Biochemist: A binder has to pay for stripping water from a surface where greasy side chains lie among charges and exposed backbone. How does a nanobody manage that on the DUF370 domain-containing protein from an unclassified Geomicrobium?

The target sequence is: MFLHLGGYAVIQSKDVVAILNYDEEDTSLHTDNFLAHVPKEDVVHISEEGTKSVVITDTKVFYSPISSVTLKRRAVQGHDSLHEEDDPV

The starting nanobody is: QVQLVETGGGLVQAGGSLRLSCAASGNTSSIFVTGWFRQAPGKQRELVAAILIRGFAIYADSVKGRFTISRDNTKGSVYLQMNSLKPEDTAVYYCAAMDARNNKVVWDYWGRGTQVTVSS

Structural biologist: All the structures and binding outcomes here come from computation, and none from measurement. Residues are numbered sequentially along each chain, with no antibody numbering scheme, and every replacement is in the binder.

Biochemist: With the starting design as the current lead, what does N103R do in CDR3?

Structural biologist: Predicted binding is reduced. N103 pairs its backbone with that of target N21 and also hydrogen-bonds to target N21 and K72. Arginine keeps only the backbone pairing and brings a positive charge close to that lysine, so it probably trades attraction for repulsion.

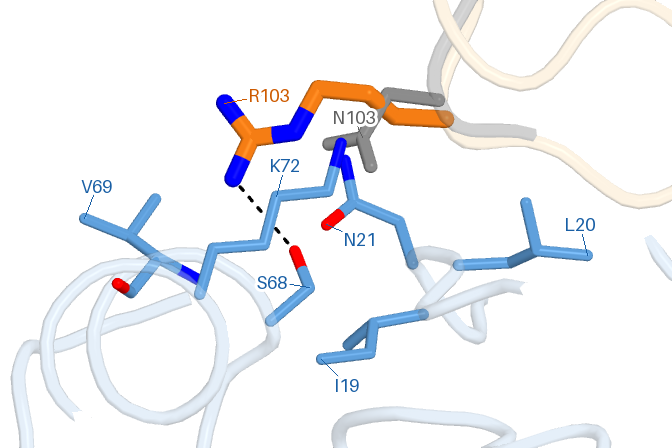
N103R near target N21 and K72, with the old side chain gray, the new one orange and target residues blue. Here and below, any dashes link polar atoms that lie close in one sampled model; a bond that most other predictions lack is treated as absent in the text.

Biochemist: What about F32S in CDR1?

Structural biologist: The modelled interaction gets much weaker. F32 rests on a hydrophobic patch formed by target V17, A18, L20 and I56. The variant cannot be placed reliably on the target, plausibly because a small, polar serine cannot cover that patch.

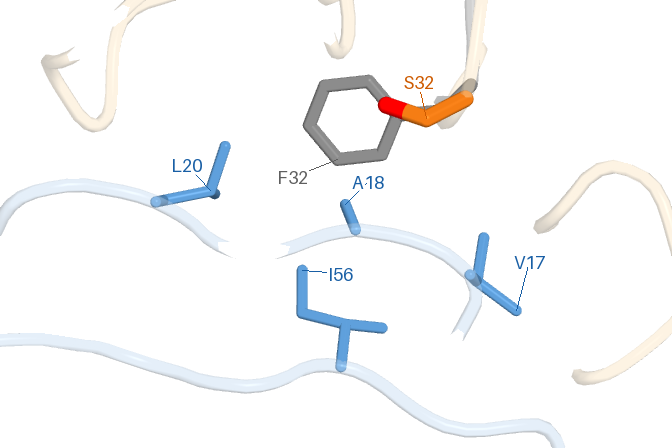
F32S beside target V17, A18, L20 and I56.

Biochemist: And F56I in CDR2?

Structural biologist: Predicted binding is essentially unchanged, so the lead stays. Phenylalanine lies against target D42, whereas isoleucine meets target T59 and K60. Binder R54 also loses its packing against target V17 and D58 and its salt bridge to the latter, which suggests that those contacts are dispensable or compensated here.

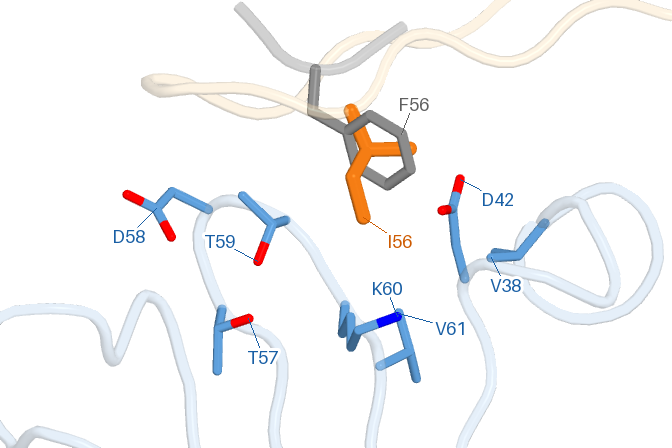
F56I with target D42, D58, T59 and K60.

Biochemist: How does V33R+F56A+I58P fare?

Structural biologist: Predicted binding falls sharply, and no dependable complex emerges. In the lead, V33 touches target F34, F56 touches target D42, and I58 lies against target F34 and H37. A charge beside an aromatic patch, a lost ring or a proline-distorted backbone could each be responsible.

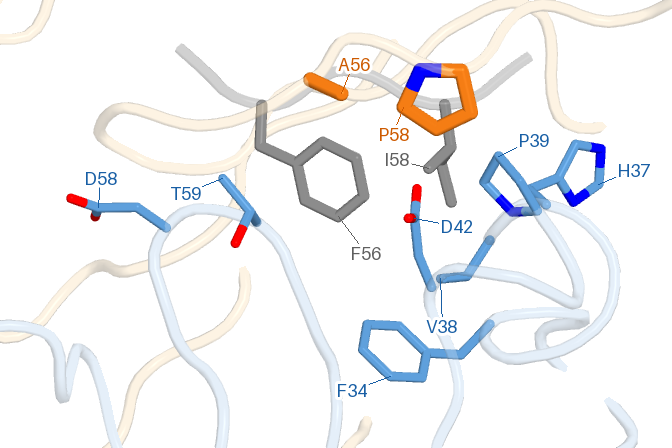
I58P and F56A near target F34, H37 and D42.

Biochemist: What happens with I53P in CDR2?

Structural biologist: The modelled interaction stays about level. I53 only grazes target V17, and proline settles against it while binder R54 loses its own packing there. The gain and loss may cancel, and the lead keeps isoleucine.

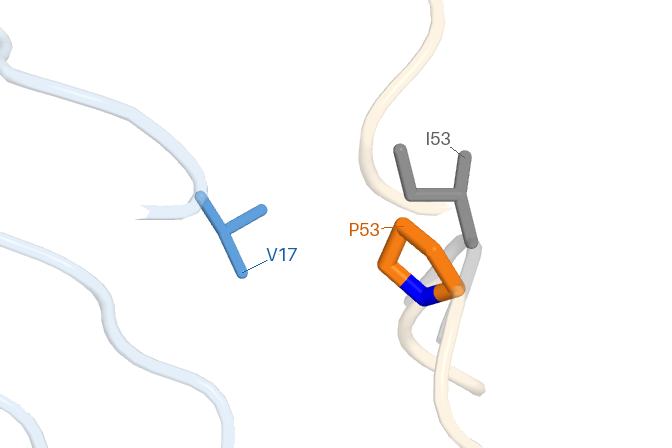
I53P next to target V17.

Biochemist: And next door, R54D?

Structural biologist: Predicted binding is greatly reduced. R54 hydrogen-bonds to the backbone of target K14 and V16, lies along target V17 and D58, and forms a salt bridge with that aspartate. The variant has no trustworthy pose. An aspartate side chain cannot donate those hydrogen bonds and would probably repel target D58.

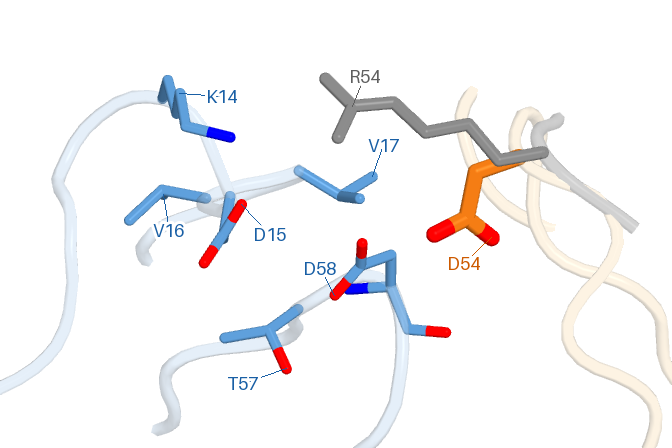
R54D with target K14, V16, V17 and D58.

Biochemist: What does Y59F do at the end of CDR2?

Structural biologist: It makes little difference to predicted binding and is not kept. Either ring merely brushes target H37, so the hydroxyl seems to add little.

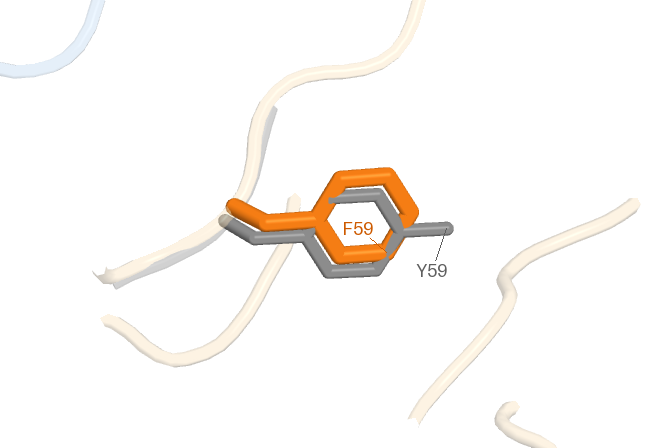
Y59F, with no target residue close enough to be drawn.

Biochemist: And Y59H?

Structural biologist: Predicted binding is again about the same, and Y59 stays. Histidine makes no lasting contact with the target. Elsewhere, binder R54 gains a hydrogen bond to the backbone of target D15, while binder N103 loses one to target N21.

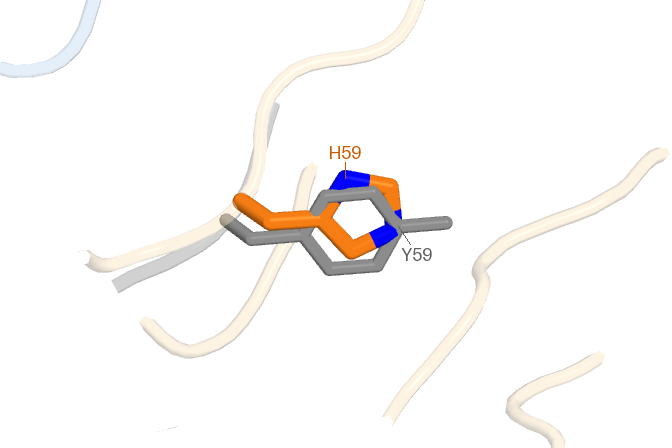
Y59H, with no target residue near enough to show.

Biochemist: What comes of A50I+I58P+V106G?

Structural biologist: The modelled interaction gets weaker, and the variant's placement is uncertain. Binder A50 and I58 both sit against target F34, while V106 in CDR3 has no regular partner. Crowding at 50, proline at 58 or a floppier CDR3 might be the cause, but they cannot be separated.

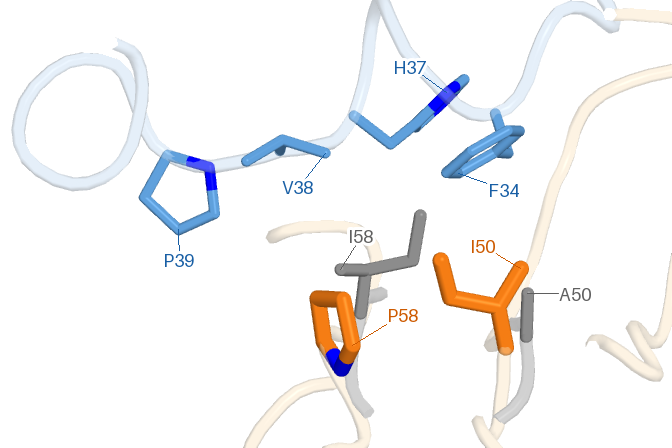
I58P and A50I beside target F34 and H37.

Biochemist: What about F56Y?

Structural biologist: Predicted binding is improved, and this variant becomes the current lead. The ring still lies against target D42, but now hydrogen-bonds to it and also touches target T59, although binder L52 loses contact with target F34. Tyrosine probably suits this polar edge because it offers the carboxylate a donor without giving up the ring.

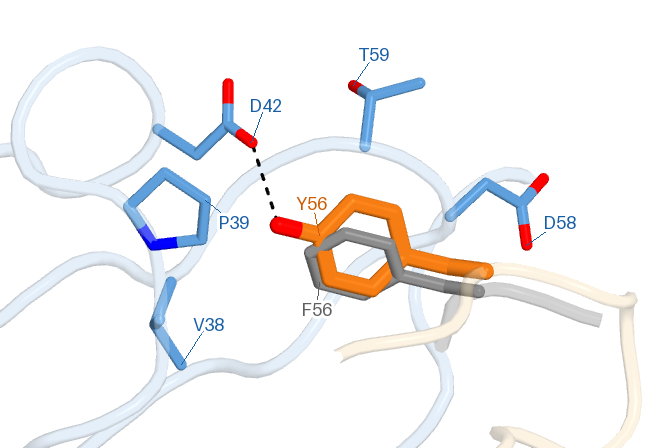
F56Y with target D42 and T59.

Biochemist: On that lead, how does F32I+R54E+V106L do?

Structural biologist: There is a large drop in predicted binding, with no reliable pose. The variant removes the F32 ring from the hydrophobic patch and puts an acid where R54 meets target D58 and the backbone of target K14, D15 and V16. The charge reversal echoes R54D, though the other replacements may contribute.

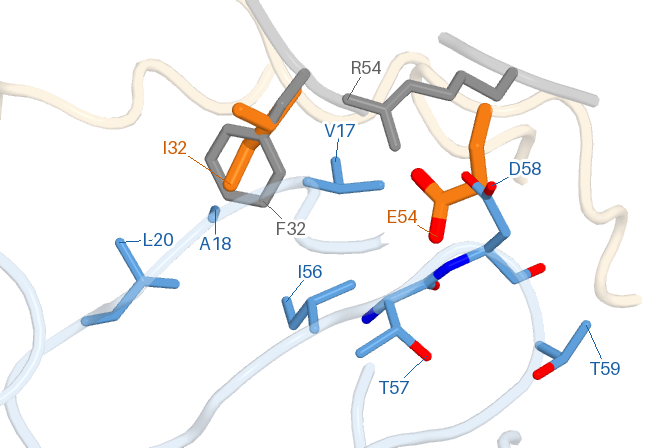
R54E and F32I, laid onto the earlier design's pose, near target V17, L20, I56 and D58.

Biochemist: And V33F+R101A+V105L?

Structural biologist: The modelled interaction gets stronger, and all three replacements enter the current lead. In CDR3, V105 touches target L20, F34 and L35. Leucine gives up target F34 but adds packing against target T31 and V54, and the backbone hydrogen bond to target T31 persists. F33 contacts target F34 as valine does, and position 101 has no steady contact either way.

The framework joins in too: binder F37 and R45 meet target H30, and binder L47 gains a backbone hydrogen bond with target N33. Larger hydrophobic side chains may fill the interface better, but no single replacement can take the credit.

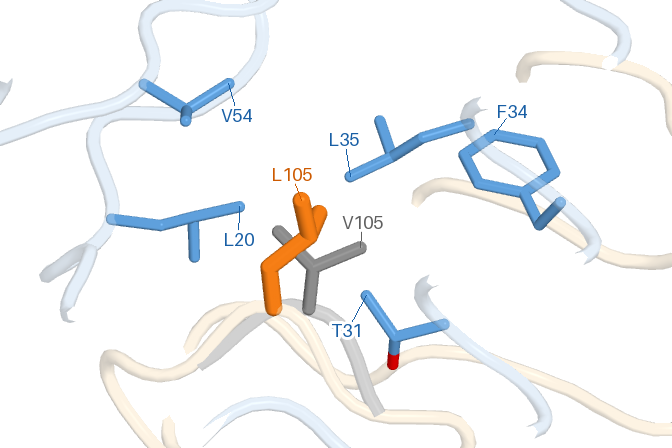
V105L among target L20, T31, F34, L35 and V54.

Biochemist: What does I58V do in CDR2?

Structural biologist: It improves predicted binding and is carried into the current lead. Valine touches target F34, H37 and V38 just as isoleucine does, so the contacts do not explain the gain. A slightly smaller branched side chain may simply fit more comfortably.

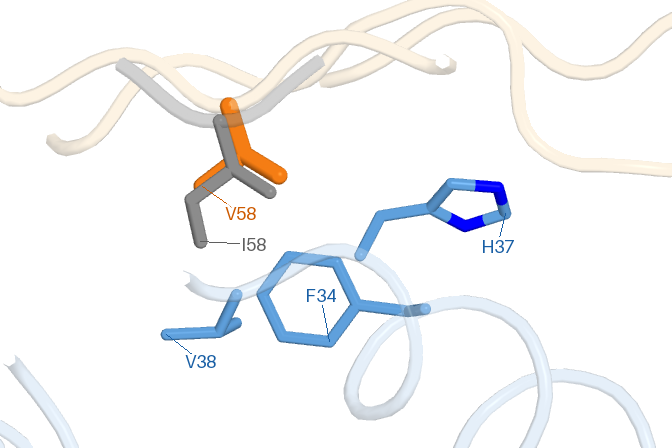
I58V against target F34, H37 and V38.

Biochemist: How about F32W+F33R+Y56W?

Structural biologist: Predicted binding is much poorer, and the complex has no well-defined arrangement. Tryptophan may be too bulky where F32 meets target A18, L20 and I56. Arginine would bring charge beside target F34, and W56 lacks the hydroxyl that suits target D42. Any of these could matter.

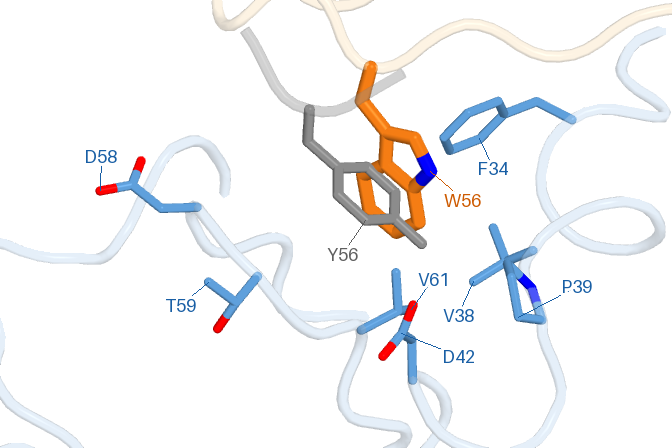
Y56W near target V38, D42 and T59.

Biochemist: And R54H+Y56K+N103T?

Structural biologist: The modelled interaction weakens greatly, leaving no credible pose. In the lead, R54 bonds to the target backbone and target D58, Y56 to target D42, and N103 to target N21 and K72. The new side chains are also polar, so reach and geometry probably count, though the individual effects are unresolved.

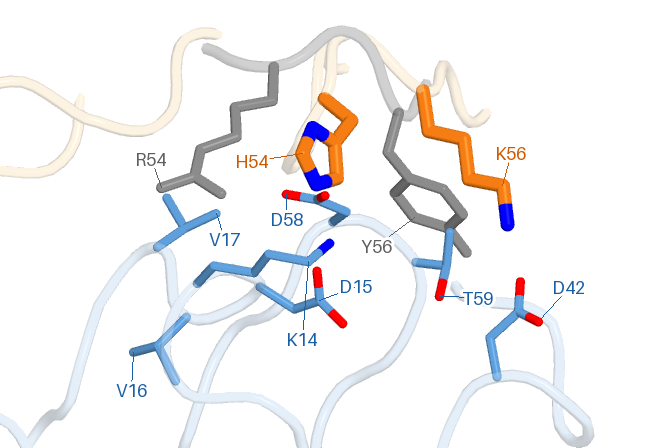
R54H and Y56K, laid onto the earlier design's pose, with target K14, V16, D42 and D58.

Biochemist: What does F32E do?

Structural biologist: It cuts predicted binding severely. Glutamate touches target V17 in place of target A18, L20 and I56. Binder F33 takes over part of that patch and binder L52 reaches target F34, but framework contacts with target H30 and N33 are lost. Together with F32S, this suggests that the patch needs a sizeable nonpolar partner.

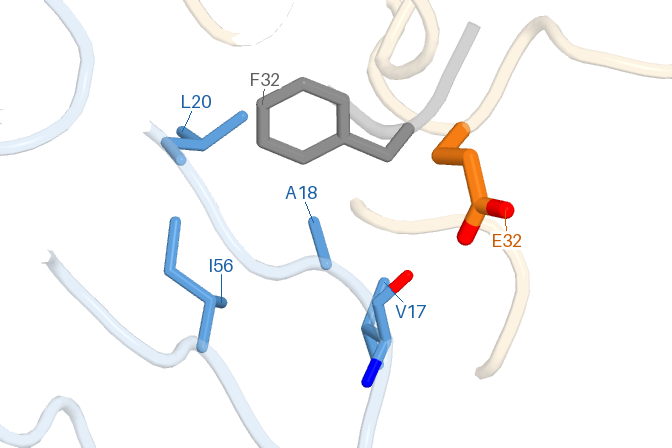
F32E beside target V17, A18, L20 and I56.

Biochemist: And Y59D?

Structural biologist: The modelled interaction gets far weaker. Aspartate only skims target H37, as tyrosine does, so direct contact does not explain it. Binder F32 shifts from target I56 to V17, binder A50 leaves target F34, and binder L47 loses its bond to target N33, while binder R54 gains packing on target D58. Since phenylalanine and histidine are tolerated in the starting design, a ring here may support the binder's own shape, or the charge may be unwelcome.

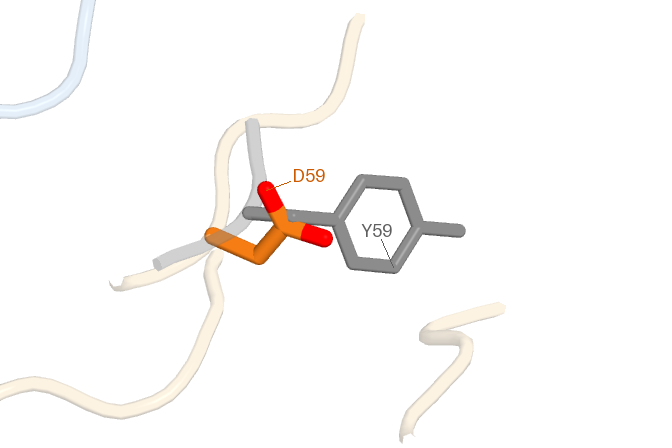
Y59D, with no target residue within drawing range.

Biochemist: What is the result of R54S+A100S+L105Q?

Structural biologist: Predicted binding is strongly reduced, and the variant cannot be positioned with certainty. Serine lacks the reach and charge of R54, and glutamine puts an amide where L105 meets target L20, T31 and L35. A100 has only glancing contact with target A18 and L20. The changes at 54 and 105 look the likelier causes, but neither is isolated.

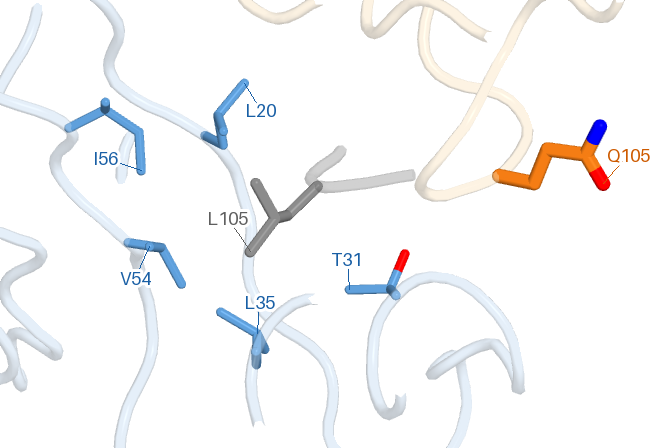
L105Q, laid onto the earlier design's pose, among target L20, T31 and L35.

Biochemist: And F33V+Y56L+N102G?

Structural biologist: The modelled interaction is much weaker. L56 loses tyrosine's hydrogen bond to target D42, instead touching target V38 and pairing backbones with target D58. V33 still meets target F34, and position 102 remains without a steady partner. Binder F32 and I53 gain contact with target V17, and binder L47 trades its hydrogen bond to target N33 for packing. Binder F37 and R45 leave target H30. Those framework contacts arrive in the variant that introduces F33, hinting that its ring helps seat the framework, although F32E loses them with F33 present.

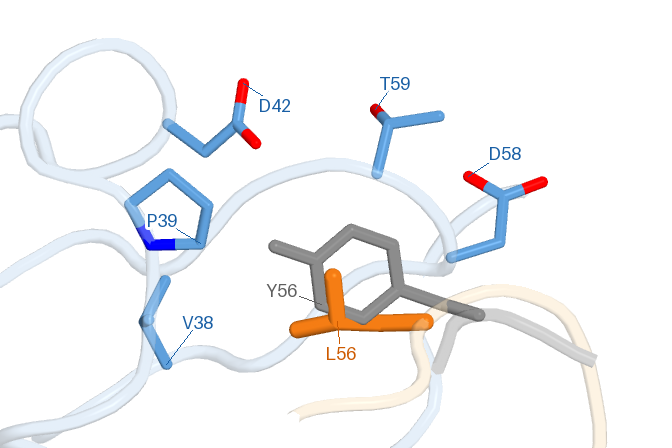
Y56L near target V38, D42 and D58.

Biochemist: Which design comes out best overall?

Structural biologist: The one carrying V33F+F56Y+I58V+R101A+V105L. Its predicted binding is far better than that of the starting design, and its interface is modelled with confidence.

Its sequence is: QVQLVETGGGLVQAGGSLRLSCAASGNTSSIFFTGWFRQAPGKQRELVAAILIRGYAVYADSVKGRFTISRDNTKGSVYLQMNSLKPEDTAVYYCAAMDAANNKLVWDYWGRGTQVTVSS

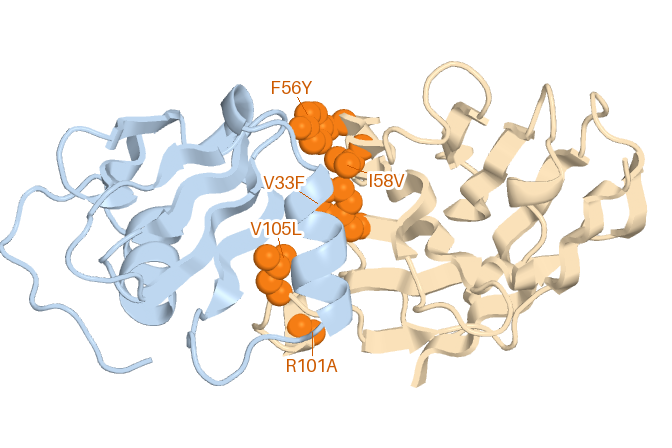
The whole final complex, with the target pale blue, the binder pale orange and side chains that differ from the start as orange spheres.

Biochemist: So what does this target want from a binder?

Structural biologist: The predictions favor a hydrophobic center with well-matched polar groups around it. Binder F32 covers target A18, L20 and I56, and binder L105 adjoins it on target L20 and L35. Target F34 is surrounded by binder F33, L47, A50, V58, M98 and W107, with valine preferred to isoleucine at 58. Binder F37, R45 and W110 extend the interface onto target H30.

At the rim, they favor arginine at 54 for the target backbone and target D58, tyrosine at 56 for target D42, and neutral asparagine at 103 beside target K72. They argue against small polar or acidic residues at binder position 32, aspartate at 54 or 59, and arginine at 103. Arginine at 33, proline at 58 and glutamine at 105 also look worth avoiding, though the evidence against them comes only from combined replacements.